# Designing a nanobody against a HicB-like antitoxin

The target, a bacterial HicB-like antitoxin domain-containing protein: MKDVNYYDALPWEVQIERDLRKDGSIYYVARHPEFGPVSGPIGTGSTPEEALVELREARRSLIRVLLERGDSIPDPRPVKAAVS

The starting nanobody: QVQLQESGGGLVQAGGSLRLSCAASGRTLIIRSIGWFRQAPGKEREFVATITWFTGRTYYTDSVKGRFTISRDNAKNTVYLQMNSLKPDDTAVYYCAANVGRPDITTDESDYDYWGQGTQVTVSS

The two are predicted to dock like this:
């Protein structure tokens, strides 16, 4: 049976962006684009590494919820290119 | 479009406990954090506590640290505020609110986009 560990091991793409808090300090925002532009797991931190750690925790938490509900989970595996 | 419904308010004697619930529905996957705010009669609404939706990082206003605990159950789309050692000064209407825009923790009520209708908590001496 596919569980949280199975989905967590899939090849999720990572996007990391710099952002500013209201006080002007810099922080980092990490996300997986396969979940869509405005939804899905997100991680933040004062460094990119911290943001990535939190992103993995958020991803695992979201996958657990989706599995418990029987909801679909995005497939990050590459789409096979058409063969001529 | 997120809808929030608070429950669990009521009358309790000083030193007692209550547990508030905030049930979220609608597009819950866009939620970044859920916060609790409170407003006593004649006062401005103030921040109480917040929790990040998926990772469970928390932040509390100083007056409730050690007495209140915010937690989440994402399978039920619900956030809880466990309130212990209640004082008459904790008397207020408690609101839960959803932040969908700010990626990081925020205590600023203007960053919370969706609000519940509130639940009354009254602490008698």
């Amino acid at each position: 049976m596919k569980d949280v560990n199975y989905y967590d091991a899939l090849p999720w793409e990572v996007q990391i962006e710099r952002d500013l808090r209201k006080d002007g300090s810099i922080y980092y925002v990490a996300r997986h684009p396969e979940f869509g532009p405005v939804s899905g797991p997100i991680g933040t931190g004062s460094t990119p590494e911290e943001a990535l750690v939190e992103l993995r925790e958020a991803r695992r938490s979201l996958i657990r919820v989706l599995l418990e509900r029987g909801d679909s989970i995005p497939d990050p595996r590459p789409v096979k290119a058409a063969v001529s | 479009q997120v809808q929030l419904q608070e429950s669990g308010g009521g009358l309790v004697q000083a030193g007692g406990s209550l547990r508030l619930s905030c049930a979220a529905s609608g597009r819950t996957l866009i939620i970044r954090s859920i916060g609790w705010f409170r407003q006593a009669p004649g006062k401005e609404r103030e921040f109480v506590a917040t929790i990040t939706w998926f990772t469970g990082r928390t932040y509390y206003t100083d007056s409730v640290k050690g007495r209140f605990t915010i937690s989440r159950d994402n399978a039920k789309n619900t956030v809880y505020l466990q309130m212990n050692s209640l004082k008459p000064d904790d008397t207020a209407v408690y609101y839960c609110a959803a932040n969908v825009g700010r990626p990081d923790i925020t205590t600023d009520e203007s960053d919370y986009d969706y609000w519940g209708q509130g639940t009354q908590v009254t602490v008698s001496s």

The site spans a strand face on the target (Arg21, Tyr27, Val29, Arg31, Thr44), neighbouring loops (Lys22, Val38 to Ile42) and a helical stretch from Glu54 to Arg69. Residues are numbered sequentially along each chain, not by an antibody scheme. All structures and binding outcomes here are computed predictions, not measurements. Each trial changes one nanobody residue in the reference, meaning the best design so far.

## The strand face and the helix

Variant p.Pro103Glu, modelled against the target, shows a large loss in affinity. In CDR3, Pro103 packs against the target's Val29 and Ile42, whereas the variant has no reliable placement. A flexible, charged side chain probably substitutes poorly for a rigid ring on this nonpolar patch.

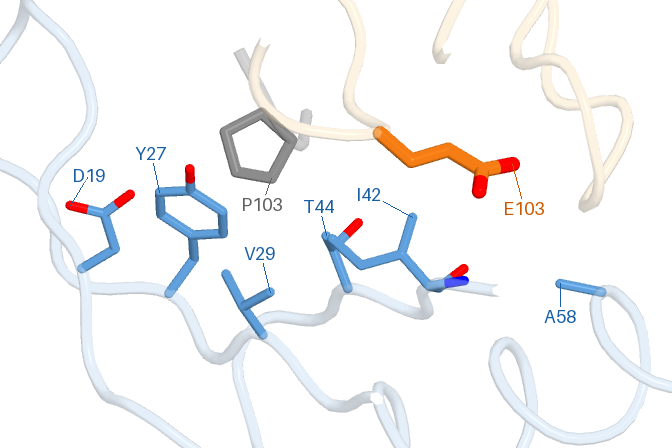
p.Pro103Glu overlaid on the earlier pose near Val29 and Ile42, with the old side chain gray, the new one orange and target residues blue. Each close-up shows one of several predicted models, with close polar atoms joined by dashes; the discussion ignores those that don't recur across predictions.

Relative to the reference, p.Phe54Val greatly weakens the predicted association. This CDR2 phenylalanine lies against Ala58 and Leu62 of the target helix, and its backbone hydrogen-bonds to Ser61. With valine the binding mode becomes uncertain, which suggests that a small hydrophobic group cannot replace the broad ring.

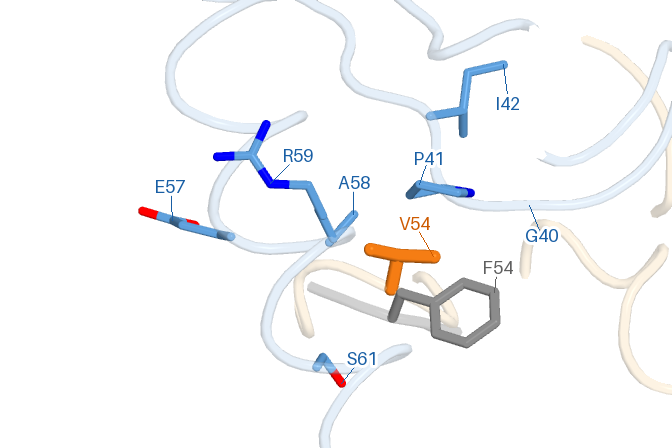
p.Phe54Val overlaid on the earlier pose near target Ala58 and Ser61.

Swapped into the reference, p.Arg57Tyr severely impairs modelled binding. Arg57, also in CDR2, hydrogen-bonds to the target's Thr44, lies along its Glu54 and forms a salt bridge with that acid. Tyrosine can donate a hydrogen bond but carries no positive charge, and no dependable complex emerges.

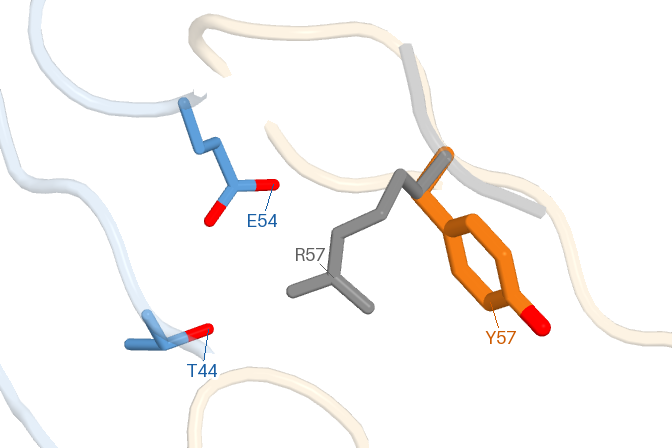
p.Arg57Tyr overlaid on the earlier pose beside target Thr44 and Glu54.

## The target's Val38 loop and Glu54

Put simply, p.Ile30Leu is predicted to make the binder stick more tightly. In CDR1, Ile30 packs against the target's Val38, which leucine only grazes, while the binder's Phe54 gains packing with target Ser61. Moving the side-chain branch may let the loops settle differently, though the local contact does not explain the gain. Leu30 is carried forward.

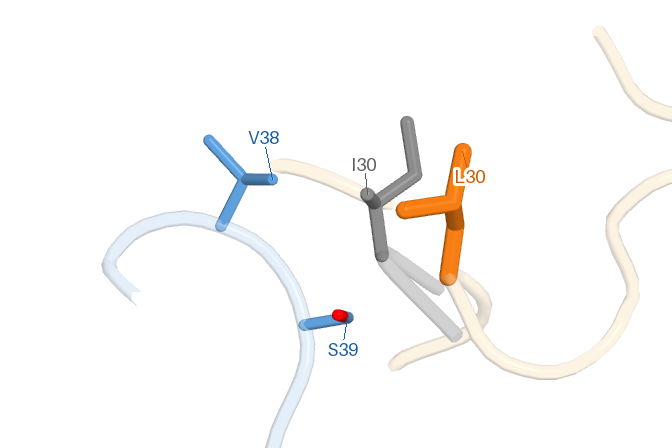
p.Ile30Leu beside target Val38 and Ser39.

For p.Arg57Asn, the prediction is a severe impairment. Asparagine is polar but short and neutral, so it cannot reproduce arginine's salt bridge to target Glu54. The variant cannot be placed with confidence.

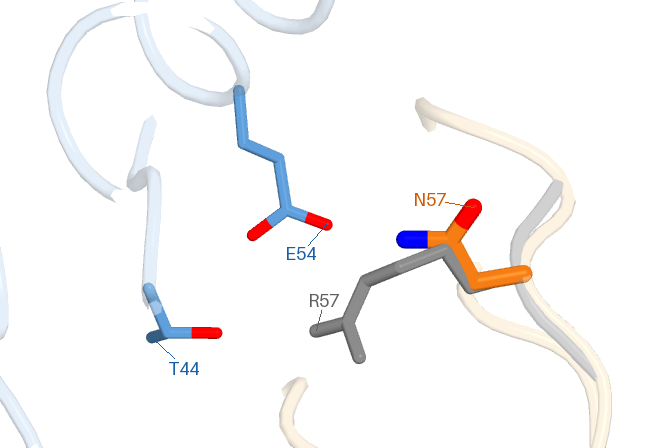
p.Arg57Asn overlaid on the earlier pose beside target Thr44 and Glu54.

Predicted binding after p.Arg57Gly is much weaker. Glycine removes the side chain that reaches target Thr44 and Glu54, and again no trustworthy arrangement results. Aromatic, polar and minimal replacements all fare badly, pointing to a need for a long, positive side chain.

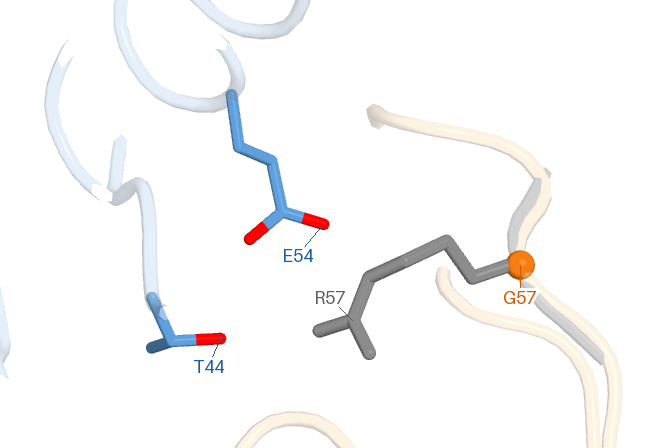
p.Arg57Gly overlaid on the earlier pose beside target Thr44 and Glu54.

## The CDR3 surface and the far end of the helix

Variant p.Ser110Gln shows essentially no change in computed affinity. Ser110 of CDR3 only brushes the target's Lys22, and glutamine makes no lasting contact. Little seems to be at stake here, and the reference keeps serine.

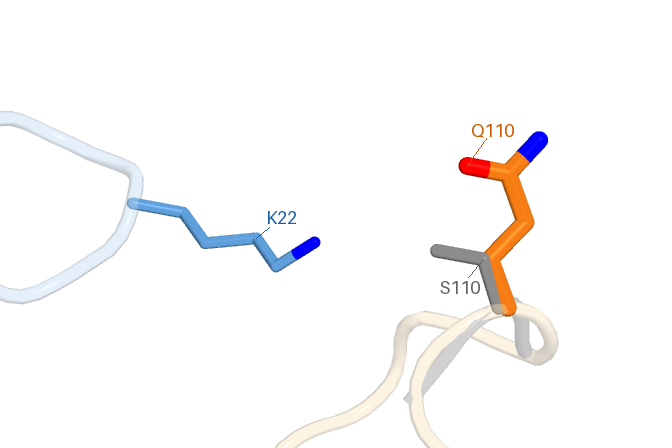
p.Ser110Gln near target Lys22.

Relative to the reference, p.Pro103Leu sharply weakens the modelled association. Proline rests on target Val29, while leucine meets Tyr27 and Ile42 instead. Hydrophobicity alone is apparently insufficient: proline's compact shape, or its restraint on the CDR3 backbone, probably matters too.

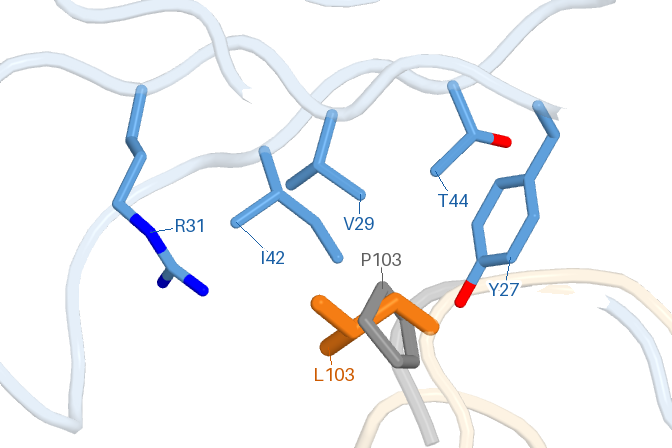
p.Pro103Leu among target Tyr27, Val29 and Ile42.

Introducing p.Leu29Gln greatly impairs predicted binding. Leu29 of CDR1 only lightly touches the target's Leu62 and Leu66, yet the glutamine variant has no convincing placement. A polar amide may suit these oily surroundings poorly, or may unsettle CDR1 itself.

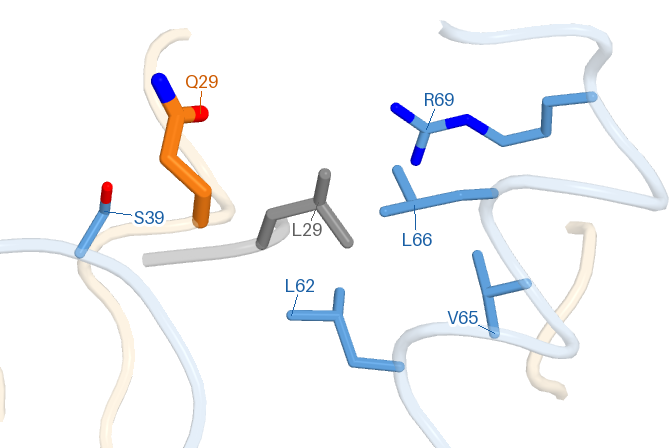
p.Leu29Gln near target Leu62, Val65 and Leu66.

With p.Asp111Glu, the binder is expected to stick less tightly. Asp111 in CDR3 forms a salt bridge with the target's Lys22, whereas glutamate merely packs against it. The binder's Pro103 gains contact with target Ile42, without making up the loss. The charge is unchanged, so the extra methylene probably misplaces the carboxylate.

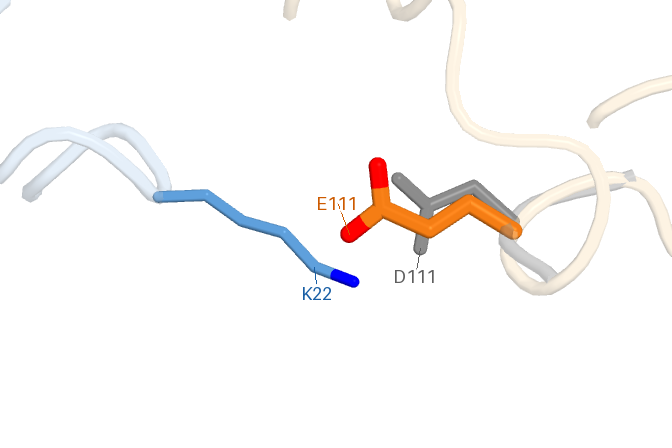
p.Asp111Glu beside target Lys22.

## Along the helix and back to the strands

For p.Thr52Lys, the prediction is an improvement. Thr52 in CDR2 has no persistent target contact. Lysine reaches across to hydrogen-bond with the target's Thr44, pack against its Glu54 and form a salt bridge there. Its length and charge seem to suit the same spot that the binder's Arg57 engages. Lys52 joins Leu30 in the reference.

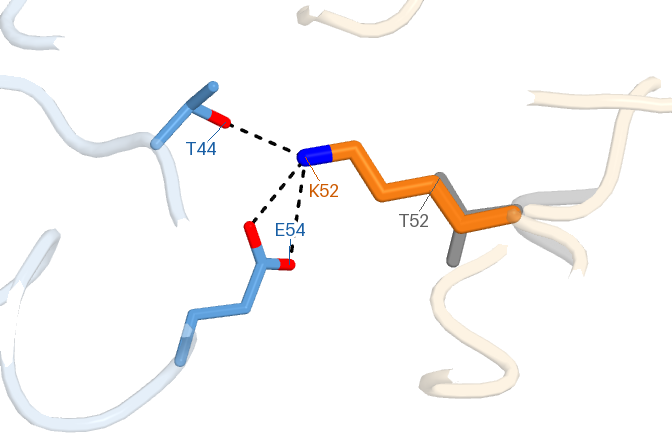
p.Thr52Lys beside target Thr44 and Glu54.

Modelled binding after p.Leu29Val is weaker. In this reference, leucine skims the target's Ser39, Leu62, Val65, Leu66 and Arg69, while valine packs on Leu62 alone. The binder's Leu30 gains contact with target Ser39, but its Thr28 loses a hydrogen bond to target Arg69. Taken with the glutamine result, this suggests that both leucine's reach and its nonpolar character help position CDR1.

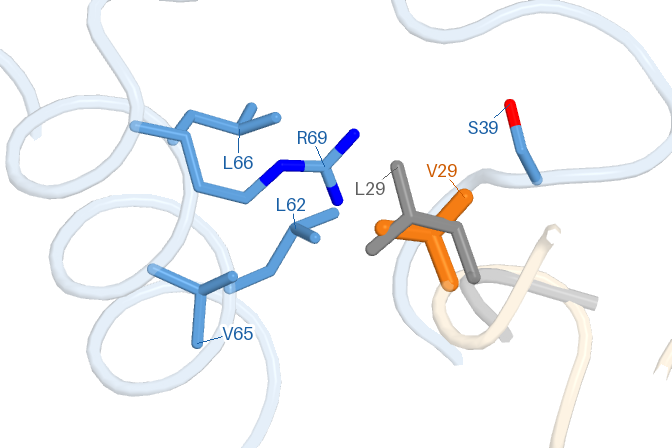
p.Leu29Val near target Leu62, Leu66 and Arg69.

Variant p.Pro103Asp shows a large loss in predicted affinity. Aspartate keeps proline's contact with target Val29, adds Ile42 and even forms a salt bridge with Arg31. However, the binder's Arg32 loses its hydrogen bond to the backbone of target Gly40. As with the other replacements, losing proline's shape and rigidity is a plausible cause, and new contacts do not compensate.

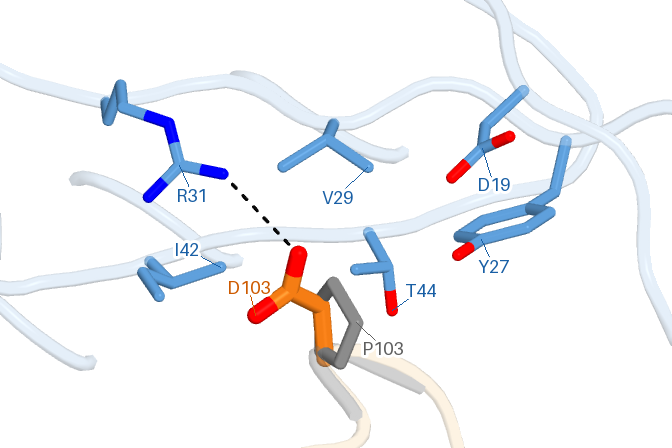
p.Pro103Asp among target Val29, Arg31 and Ile42.

## The central loop and the flanking polar contacts

Relative to the reference, p.Leu30Phe leaves the computed association about the same. Leucine now packs against target Val38. Phenylalanine covers both Val38 and Ser39, and the binder's Pro103 picks up target Ile42. The position appears to tolerate extra bulk without rewarding it, so Leu30 stays.

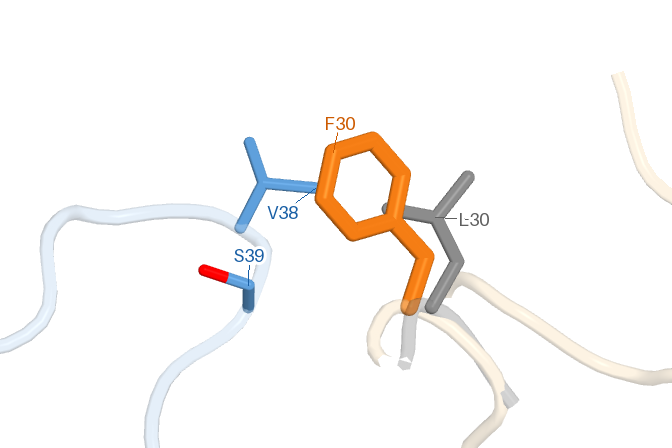
p.Leu30Phe beside target Val38 and Ser39.

Swapped into the reference, p.Thr55Ala boosts predicted binding. Thr55 of CDR2 hydrogen-bonds to the target's Glu54 and packs against Glu54, Glu57 and Ala58. Alanine retains only the packing on Glu54. Elsewhere in the binder, framework Arg72 gains a hydrogen bond to target Ser61, and Ser110 loses one to target Lys22. The smaller residue may let the nanobody sit more comfortably on the helix, but the contacts alone do not account for the gain. Ala55 is carried forward.

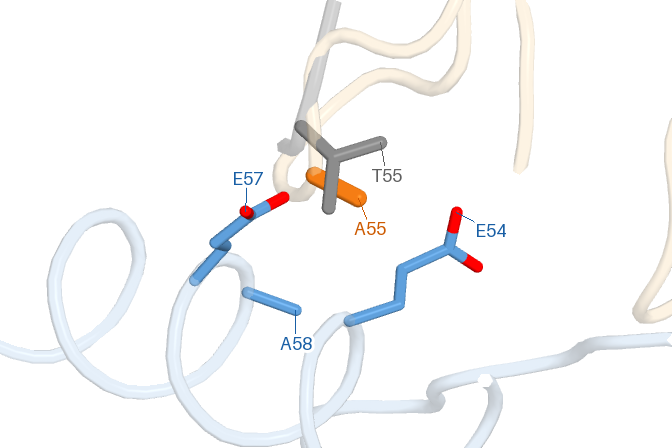
p.Thr55Ala beside target Glu54, Glu57 and Ala58.

With p.Asp104Glu, the binder is expected to stick about as tightly as before. Both acids at this CDR3 position form a salt bridge with the target's Arg21, pack against Tyr27 and hydrogen-bond to Thr44. Glutamate gives up packing on Thr44, while the binder's Arg32 no longer sits near the like charge of target Arg31. This site seems to accommodate either length, and the reference keeps aspartate.

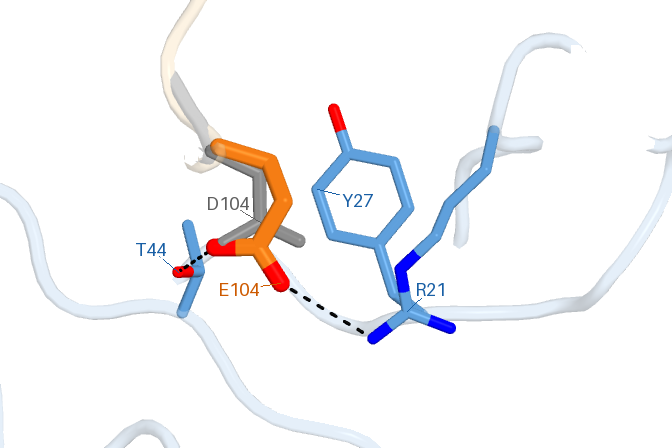
p.Asp104Glu among target Arg21, Tyr27 and Thr44.

## The whole interface

The best design overall is p.Ile30Leu+p.Thr52Lys+p.Thr55Ala. It is predicted to bind far better than the starting nanobody, with a confidently modelled interface.

Its sequence: QVQLQESGGGLVQAGGSLRLSCAASGRTLLIRSIGWFRQAPGKEREFVATIKWFAGRTYYTDSVKGRFTISRDNAKNTVYLQMNSLKPDDTAVYYCAANVGRPDITTDESDYDYWGQGTQVTVSS

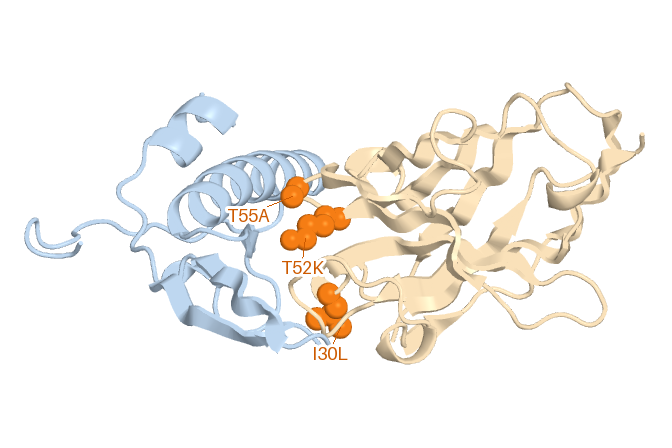
The final complex, with the target pale blue, the binder pale orange and the side chains that differ from the start as orange spheres.

The predictions favor long, positive side chains, the binder's Lys52 and Arg57, facing the target's Glu54 and Thr44. Opposite the target's basic residues they favor acids: aspartate or glutamate at binder position 104 for Arg21, and aspartate specifically at 111 for Lys22. The binder's Asp108 also pairs with Lys22, and its Arg32 bonds to the backbone of the Val38 loop, though neither position is varied here.

The nonpolar contacts depend on shape. The models prefer the binder's Phe54 and Leu29 along the target helix, Pro103 over target Val29, leucine or phenylalanine at position 30 beside target Val38, and a small alanine at 55. They disfavor replacing Pro103, neutralizing Arg57, shrinking Phe54, lengthening Asp111, and making Leu29 shorter or polar, even when the replacement makes new contacts of its own.